Reading a nanobody interface with a bacterial Fe-S oxidoreductase

We start from this nanobody: EVQLVESGGGLVQPGGSLTLSCAASGFTVSNNIMAWYRQAPGKKRELVAGIMLLGGKFYMDSVKGRFTISRDNAKNSVYLQMNSLRAEDTAVYYCATDTNGLFGGPDVWGQGTLVTVSS

Its target is a bacterial Fe-S oxidoreductase: MKNNIFNGQISGRKEIHTKDKIRFDCHPEVACFTRCCKDADMYLYPYDIIRMKKGLGISSDRFLEQYSIQAIRDNPYFPSLMLKMSDDQEKSCPFLSPEGCTIYKDRPFSCRSYPLERAVARSGDENGRKVLYFIMRHSYCLGHKESREWTVTEWIEDQEMELYNEMNDLWVDIDSTFRVNPWGSQGIDSPALKMAFMACFNIDMFKKFIFESSFLSRFDLPGERIEKLKRSDVELMKFGFDWTKFFLTGSGPLVLTRPETDPS

Here is the predicted structure of the unmutated complex.
Amino acid sequence: MKNNIFNGQISGRKEIHTKDKIRFDCHPEVACFTRCCKDADMYLYPYDIIRMKKGLGISSDRFLEQYSIQAIRDNPYFPSLMLKMSDDQEKSCPFLSPEGCTIYKDRPFSCRSYPLERAVARSGDENGRKVLYFIMRHSYCLGHKESREWTVTEWIEDQEMELYNEMNDLWVDIDSTFRVNPWGSQGIDSPALKMAFMACFNIDMFKKFIFESSFLSRFDLPGERIEKLKRSDVELMKFGFDWTKFFLTGSGPLVLTRPETDPS
Amino acid sequence: EVQLVESGGGLVQPGGSLTLSCAASGFTVSNNIMAWYRQAPGKKRELVAGIMLLGGKFYMDSVKGRFTISRDNAKNSVYLQMNSLRAEDTAVYYCATDTNGLFGGPDVWGQGTLVTVSS
């Protein structure tokens, strides 16, 4: 539990706390600028898709097709989503330009949070969560030599990480339900796995699915929530998480309306 | 060929018990959400109980505590144990599987088994 990080990295480094200082800055005048955009294993969380597709002005299905690959990595029963690097010799990020990252405001969590690593562990004494912080240091990164200092809290605020942290924590709860192999003998071929993937990652296709069918009539949802699903990708993704938990476990906040099958 | 065959229906006094069985062929019950529905005379078919992919169960409020859904993967079968039966439980009971949208509506149904609870 304490060795679990969102992208499967294990941290044995010294823990830091919210009032501890981080010495770090990254800007175009740092000699290593953009070196981290090459040859990286970049895991993508569900919320990263919302931000990156917005930054690119494309749909989630176009983003997933063009910029992602799926592989079995940390979770043996659900594919990890990873950013597809360019085919060049340096394996450059597809969003790297001579001026830096072309989607900087909407960069994925890994790029946004560096050098801060955040892990969430469940306490063994209750249902509480314990948040742990660590500093990652790439050997090539000269940003650690800059004089600017931040508290952990200041870094989180400056990097606008609050919503990323919230959504990634919700995702970890969903991902944990996959770890017990809910797919049975069908495994990766399971239609339920494909529906879970759509609900968690391909949110624009999930939106079409739920609004262009009788899907939503199956659930007792307040009209206010239904309107939020139309206008907020974050609320839509939270609903996708709720639905995924429901069809796997029967648990969570969703309640069926007890749909009847005979009115055509 | 995909089939669901219900059995175990019959005539029961109020307060009695029945066990309904649903034998599946042509697919694996453990790979699917399985459910029991019922249709009383003159009424629409309604969901009674379901068993989810990870074995979580749900029930309509009027049967909670009296009915139990279960699954036997070795026999590829689903069961509905019905206890403390009431007149309003009289219906044709159907086993169904929802393979398409996970409560978007069942796409395979059995032929049904009649349960009559008469005083």

Numbering runs sequentially along each chain, without an antibody scheme, and every residue named above position 119 is the target's. The binder's CDR2 residues Met52, Leu53 and Leu54 lie along the target's largely hydrophobic stretch from Phe246 to Gly250, joined by Ile33 of CDR1 and Phe103 of CDR3. Binder Asn31 and Gly104 hydrogen-bond to target Ser185 and Arg218 respectively, while framework Lys44 and Asp61 form salt bridges with target Glu260 and Arg258. All structures here are computer models, and all binding effects are predicted from them rather than measured.

Each round mutates the baseline, the best design so far.

Q: Phe103 in CDR3 rests against target Phe246. Would dropping F103Y from our panel mean missing a better binder?

A: No, it is predicted to bind about the same, and the baseline stays. Tyrosine meets target Ala192, Trp243 and Phe247 instead, apparently an even trade.

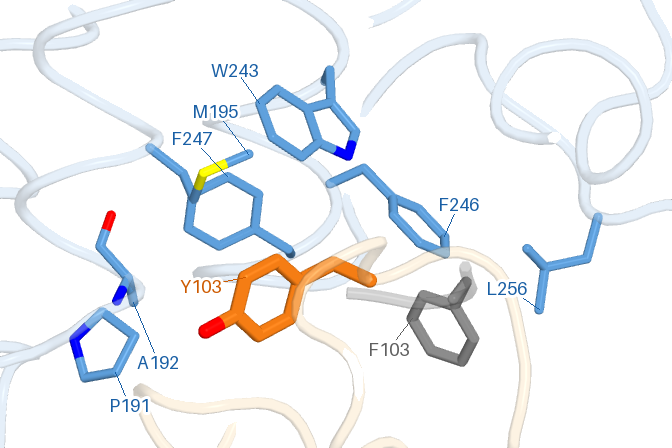
F103Y near target Ala192, Trp243, Phe246 and Phe247, with the old side chain gray, the new one orange and target residues blue. Dashes in these pictures mark polar contacts in a single prediction; a bond that most other predictions lack is treated as absent in the text.

Q: Met52 in CDR2 lies against target Phe246, Phe247, Thr249 and Gly250. Does M52N reduce the binder's hold?

A: Yes, the predicted hold is greatly reduced, so methionine stays. No reliable pose emerges. Asparagine is probably too short and polar for this aromatic patch.

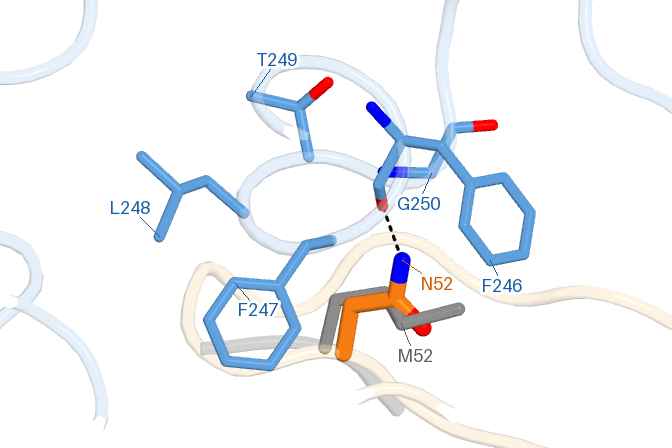
M52N beside the target stretch from Phe246 to Gly250.

Q: Gly56 in CDR2 grazes target Thr249, and Pro106 in CDR3 has no lasting contact. Do G56T and P106R together make the binder stickier?

A: No, it is predicted to be far less sticky, and neither is kept. The model cannot place the binder with confidence. Replacing either glycine or proline could reshape a loop, but we cannot separate their effects.

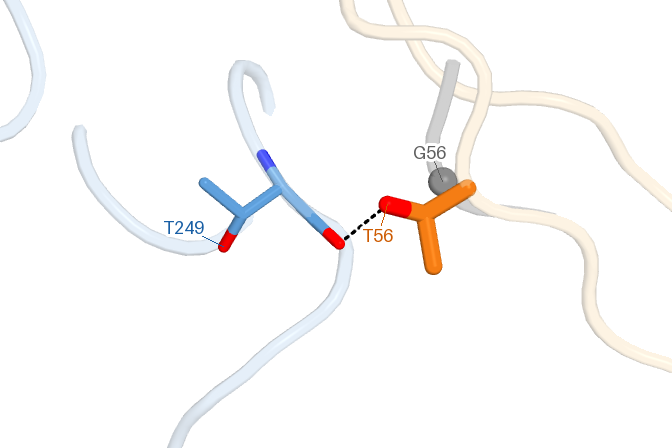
G56T beside target Thr249.

Q: In CDR2, Leu53 touches target Phe247 and Leu248, while Tyr59 makes no consistent contact. What do you predict L53W with Y59T does to complex formation?

A: It is predicted to be strongly disfavoured, and the baseline stands. The pose becomes uncertain. Tryptophan may be too bulky, or losing tyrosine may unsettle the loop.

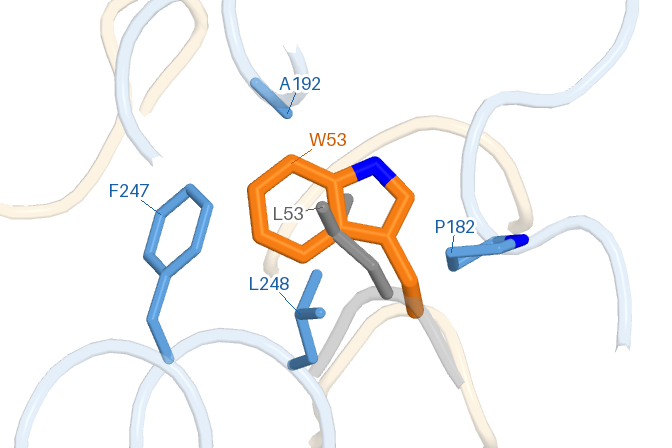
L53W among target Pro182, Ala192, Phe247 and Leu248.

Q: Asn31 in CDR1 hydrogen-bonds to target Ser185 and leans on Gln186. Is N31G neutral for binding?

A: No, it is predicted to be beneficial, and it joins the baseline. Glycine only brushes target Pro182, Trp183 and Gly184. However, binder Leu53 gains packing on Pro182 and Trp183 and a backbone hydrogen bond with Phe247, while Met52 loses Gly250. Removing the side chain may let CDR2 settle better, outweighing the lost hydrogen bonds.

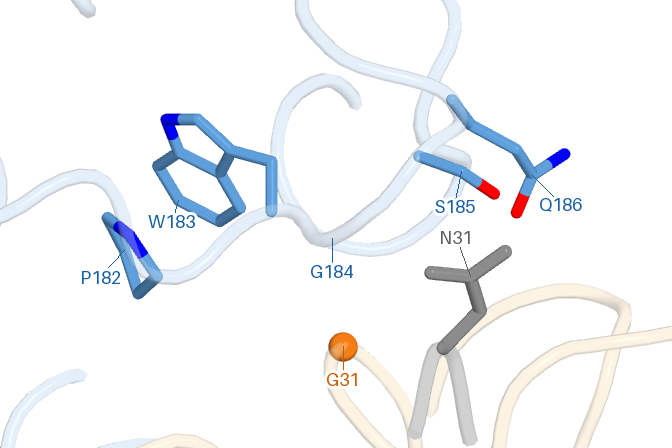
N31G beside the target loop from Pro182 to Gln186.

Q: Gly31 now skims target Pro182, Trp183 and Gly184. I'm tempted to skip G31L; would we miss a better binder?

A: No, predicted binding declines sharply, so glycine stays. There is no dependable pose to inspect, but leucine plausibly crowds the target loop.

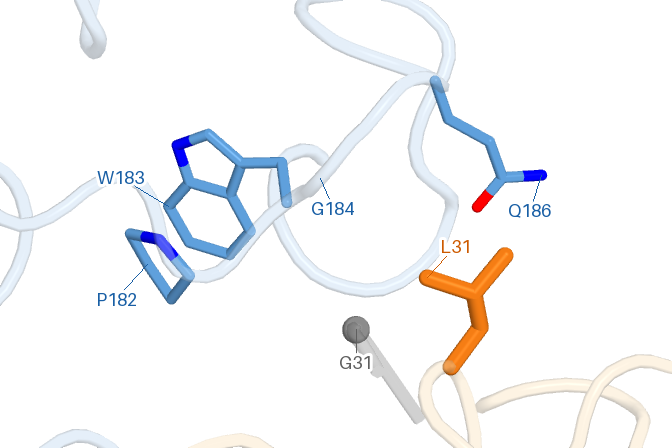
G31L near target Pro182, Trp183, Gly184 and Gln186.

Q: In the present baseline, Phe103 sits against target Met195, Phe209 and Trp243. Does F103S loosen the hold?

A: No, the predicted hold becomes much firmer, and we carry F103S forward. Serine contacts target Phe209 and Phe215. Binder Thr99 reaches Pro191, the Gly101 backbone hydrogen-bonds to Trp243, and Met52 regains Gly250, although Leu53 loses its contacts with Phe247. Since tyrosine made little difference, shedding the bulky ring may be what lets CDR3 reseat.

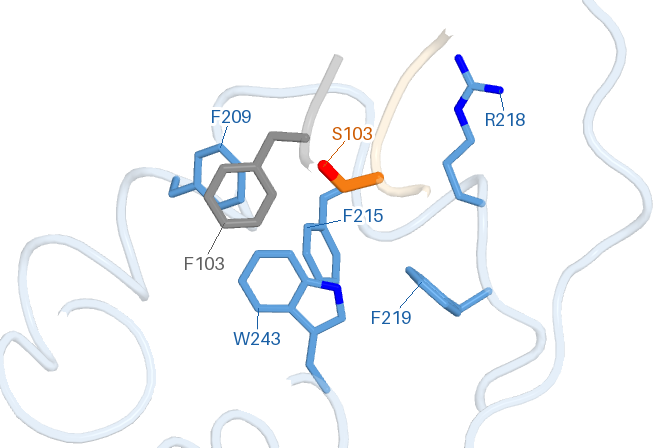
F103S near target Phe209, Phe215 and Trp243, with the old binder laid onto the new pose.

Q: Phe58 in CDR2 touches target Leu256, and Leu102 in CDR3 touches Phe246 and Leu256. Do F58I and L102F make the binder stickier?

A: Yes, it is predicted to be stickier, and both enter the baseline. Ile58 lies against target Phe246 and Gly250. Phe102 keeps leucine's partners and adds a backbone hydrogen bond to Arg218, while binder Met52 trades Phe246 for Leu248. The pair may fill this hydrophobic surface better, though neither mutation can be credited alone.

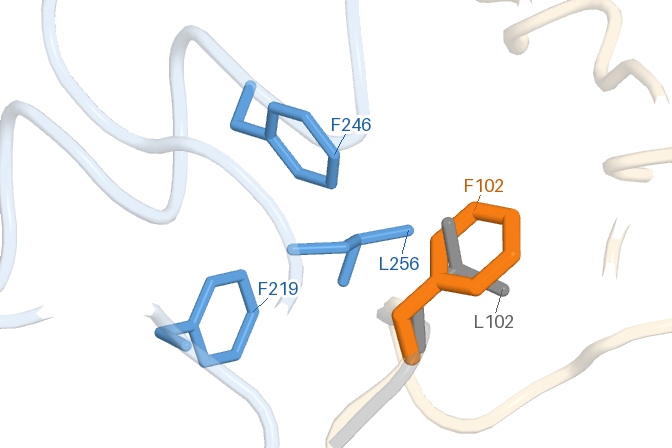
L102F among target Phe219, Phe246 and Leu256.

Q: Leu53 now nestles against target Leu248, and their backbones hydrogen-bond. How does L53R affect complex formation?

A: It is predicted to be strongly disfavoured, so leucine stays. Arginine keeps those interactions, touches target Ala192 and hydrogen-bonds to the Pro182 backbone, while binder Met52 loses Leu248. The contacts hardly explain so large a drop; burying a charge in nonpolar surroundings might.

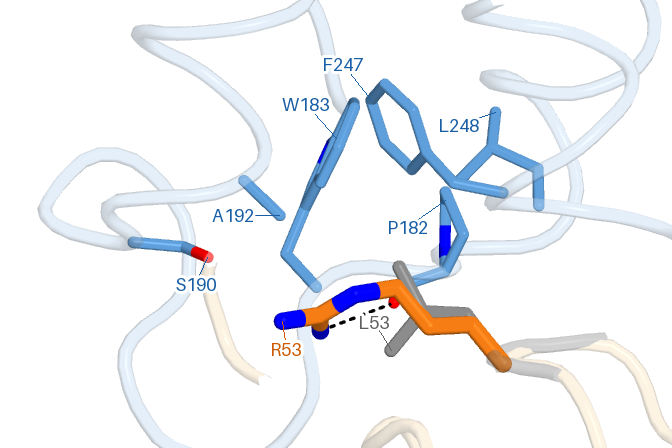
L53R among target Pro182, Ala192, Phe247 and Leu248.

Q: Gly31 still lightly touches target Pro182, Trp183 and Gly184. Is G31S a neutral mutation?

A: Yes, it is predicted to be about neutral, and the baseline keeps glycine. Serine grazes the target from Trp183 to Gln186. Given the asparagine and leucine results, small size seems to be what matters.

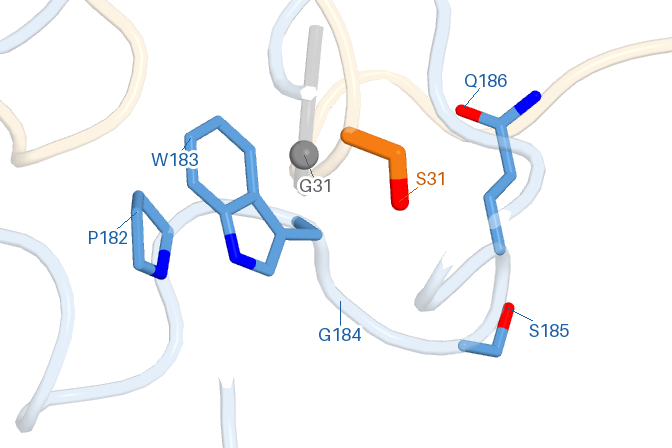
G31S alongside target residues Pro182 through Gln186.

Q: Asn100 in CDR3 only just reaches target Met195 and Trp243. Would leaving out N100G cost us a better binder?

A: No, predicted binding is about the same, so asparagine stays. Glycine makes the same faint contacts, suggesting this side chain contributes little. Binder Leu53 regains its backbone bond with Phe247, to no evident benefit.

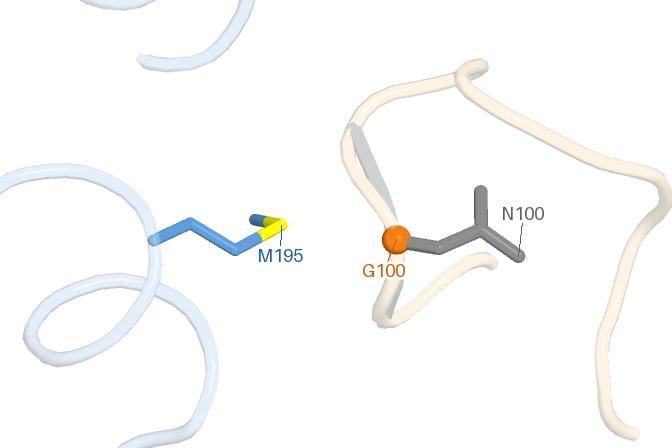
N100G beside target Met195.

Q: Asn100 retains those faint contacts, and the backbone of Gly104 in CDR3 hydrogen-bonds to target Arg218. Do N100D and G104F together weaken the hold?

A: Yes, the predicted hold is reduced, and neither is kept. Asp100 brushes only Met195. Phe104 meets target Phe246 and Leu256 but loses the Arg218 bond, while binder Met52 loses Leu248 and Ile58 loses Phe246. The ring may disturb existing packing, though the aspartate could also contribute.

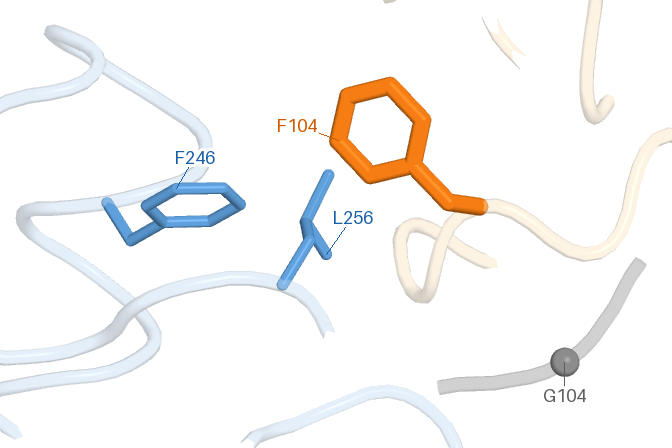
G104F near target Phe246 and Leu256, with the old binder laid onto the new pose.

Q: Met52 now contacts target Phe247, Leu248 and Thr249. In this setting, does M52N make the binder stickier?

A: No, it is predicted to be far less sticky, and methionine stays. Again no trustworthy pose appears. The same result in different backgrounds suggests that hydrophobic reach matters here.

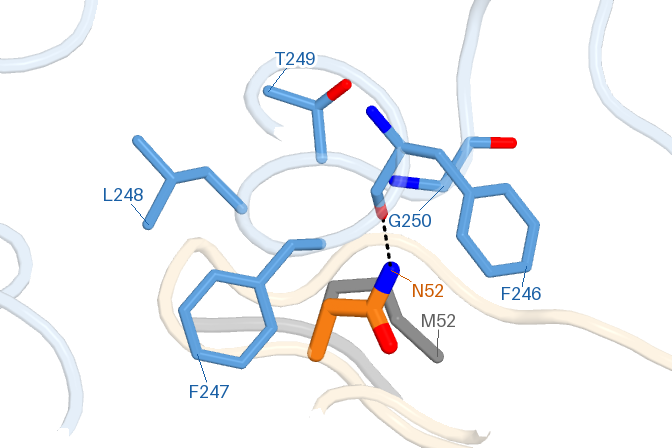
M52N near target Phe247, Leu248 and Thr249.

Q: Gly104 reaches target Arg218 through its backbone. What should G104D do to complex formation?

A: It is predicted to leave it essentially unaffected, and the baseline stands. Aspartate preserves the backbone bond but forms no salt bridge with Arg218, which may explain why the opposite charge brings no gain.

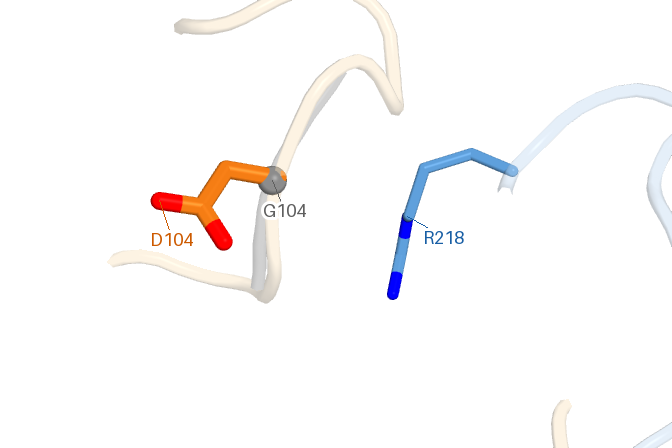
G104D beside target Arg218.

Q: Leu53 holds target Leu248 through packing and a backbone hydrogen bond. Is L53P neutral?

A: Yes, it is predicted to be roughly neutral, and leucine stays. Proline, which has no backbone NH, loses the hydrogen bond but touches target Pro182 and Leu248, and binder Leu54 gains Thr249. Compact nonpolar packing probably compensates.

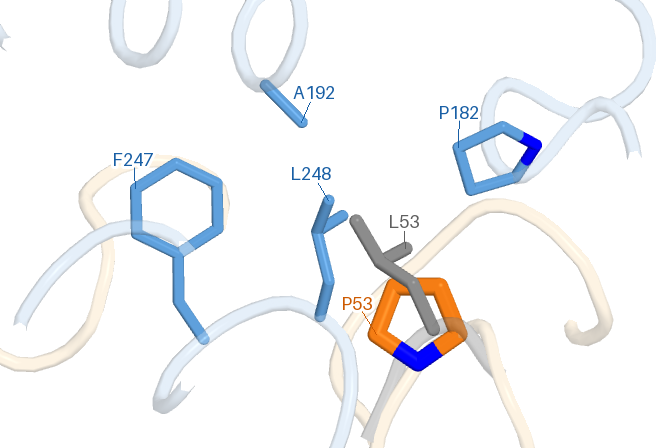
L53P among target Pro182, Ala192, Phe247 and Leu248.

The best design carries N31G, F58I, L102F and F103S. It has a confidently modelled interface and is predicted to bind far better than the start.

Its sequence is: EVQLVESGGGLVQPGGSLTLSCAASGFTVSGNIMAWYRQAPGKKRELVAGIMLLGGKIYMDSVKGRFTISRDNAKNSVYLQMNSLRAEDTAVYYCATDTNGFSGGPDVWGQGTLVTVSS

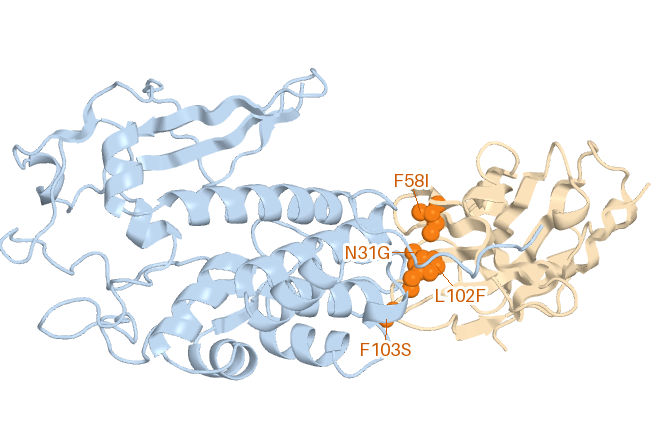
The whole final complex, with the target pale blue, the binder pale orange and side chains that differ from the start as orange spheres.

So what does this target want? The predictions favour hydrophobic cover over its Phe246 to Gly250 stretch and Leu256, supplied by binder Ile33, Met52, Leu53, Leu54, Ile58 and Phe102, the latter two tested only together. Polar anchoring comes mostly from the binder's backbone: positions 53 and 54 bond to target Leu248, 101 to Trp243, and 102 and 104 to Arg218. Binder Asp61 adds a salt bridge with Arg258.

On the binder, the predictions favour glycine or serine at 31, serine over an aromatic ring at 103, methionine at 52, and leucine or proline at 53. Position 100 tolerates glycine, and 104 tolerates aspartate. They argue against bulk at 31, a short polar side chain at 52 and arginine at 53. Large rings at 53 and 104 are also suspect, though that evidence comes only from paired mutations.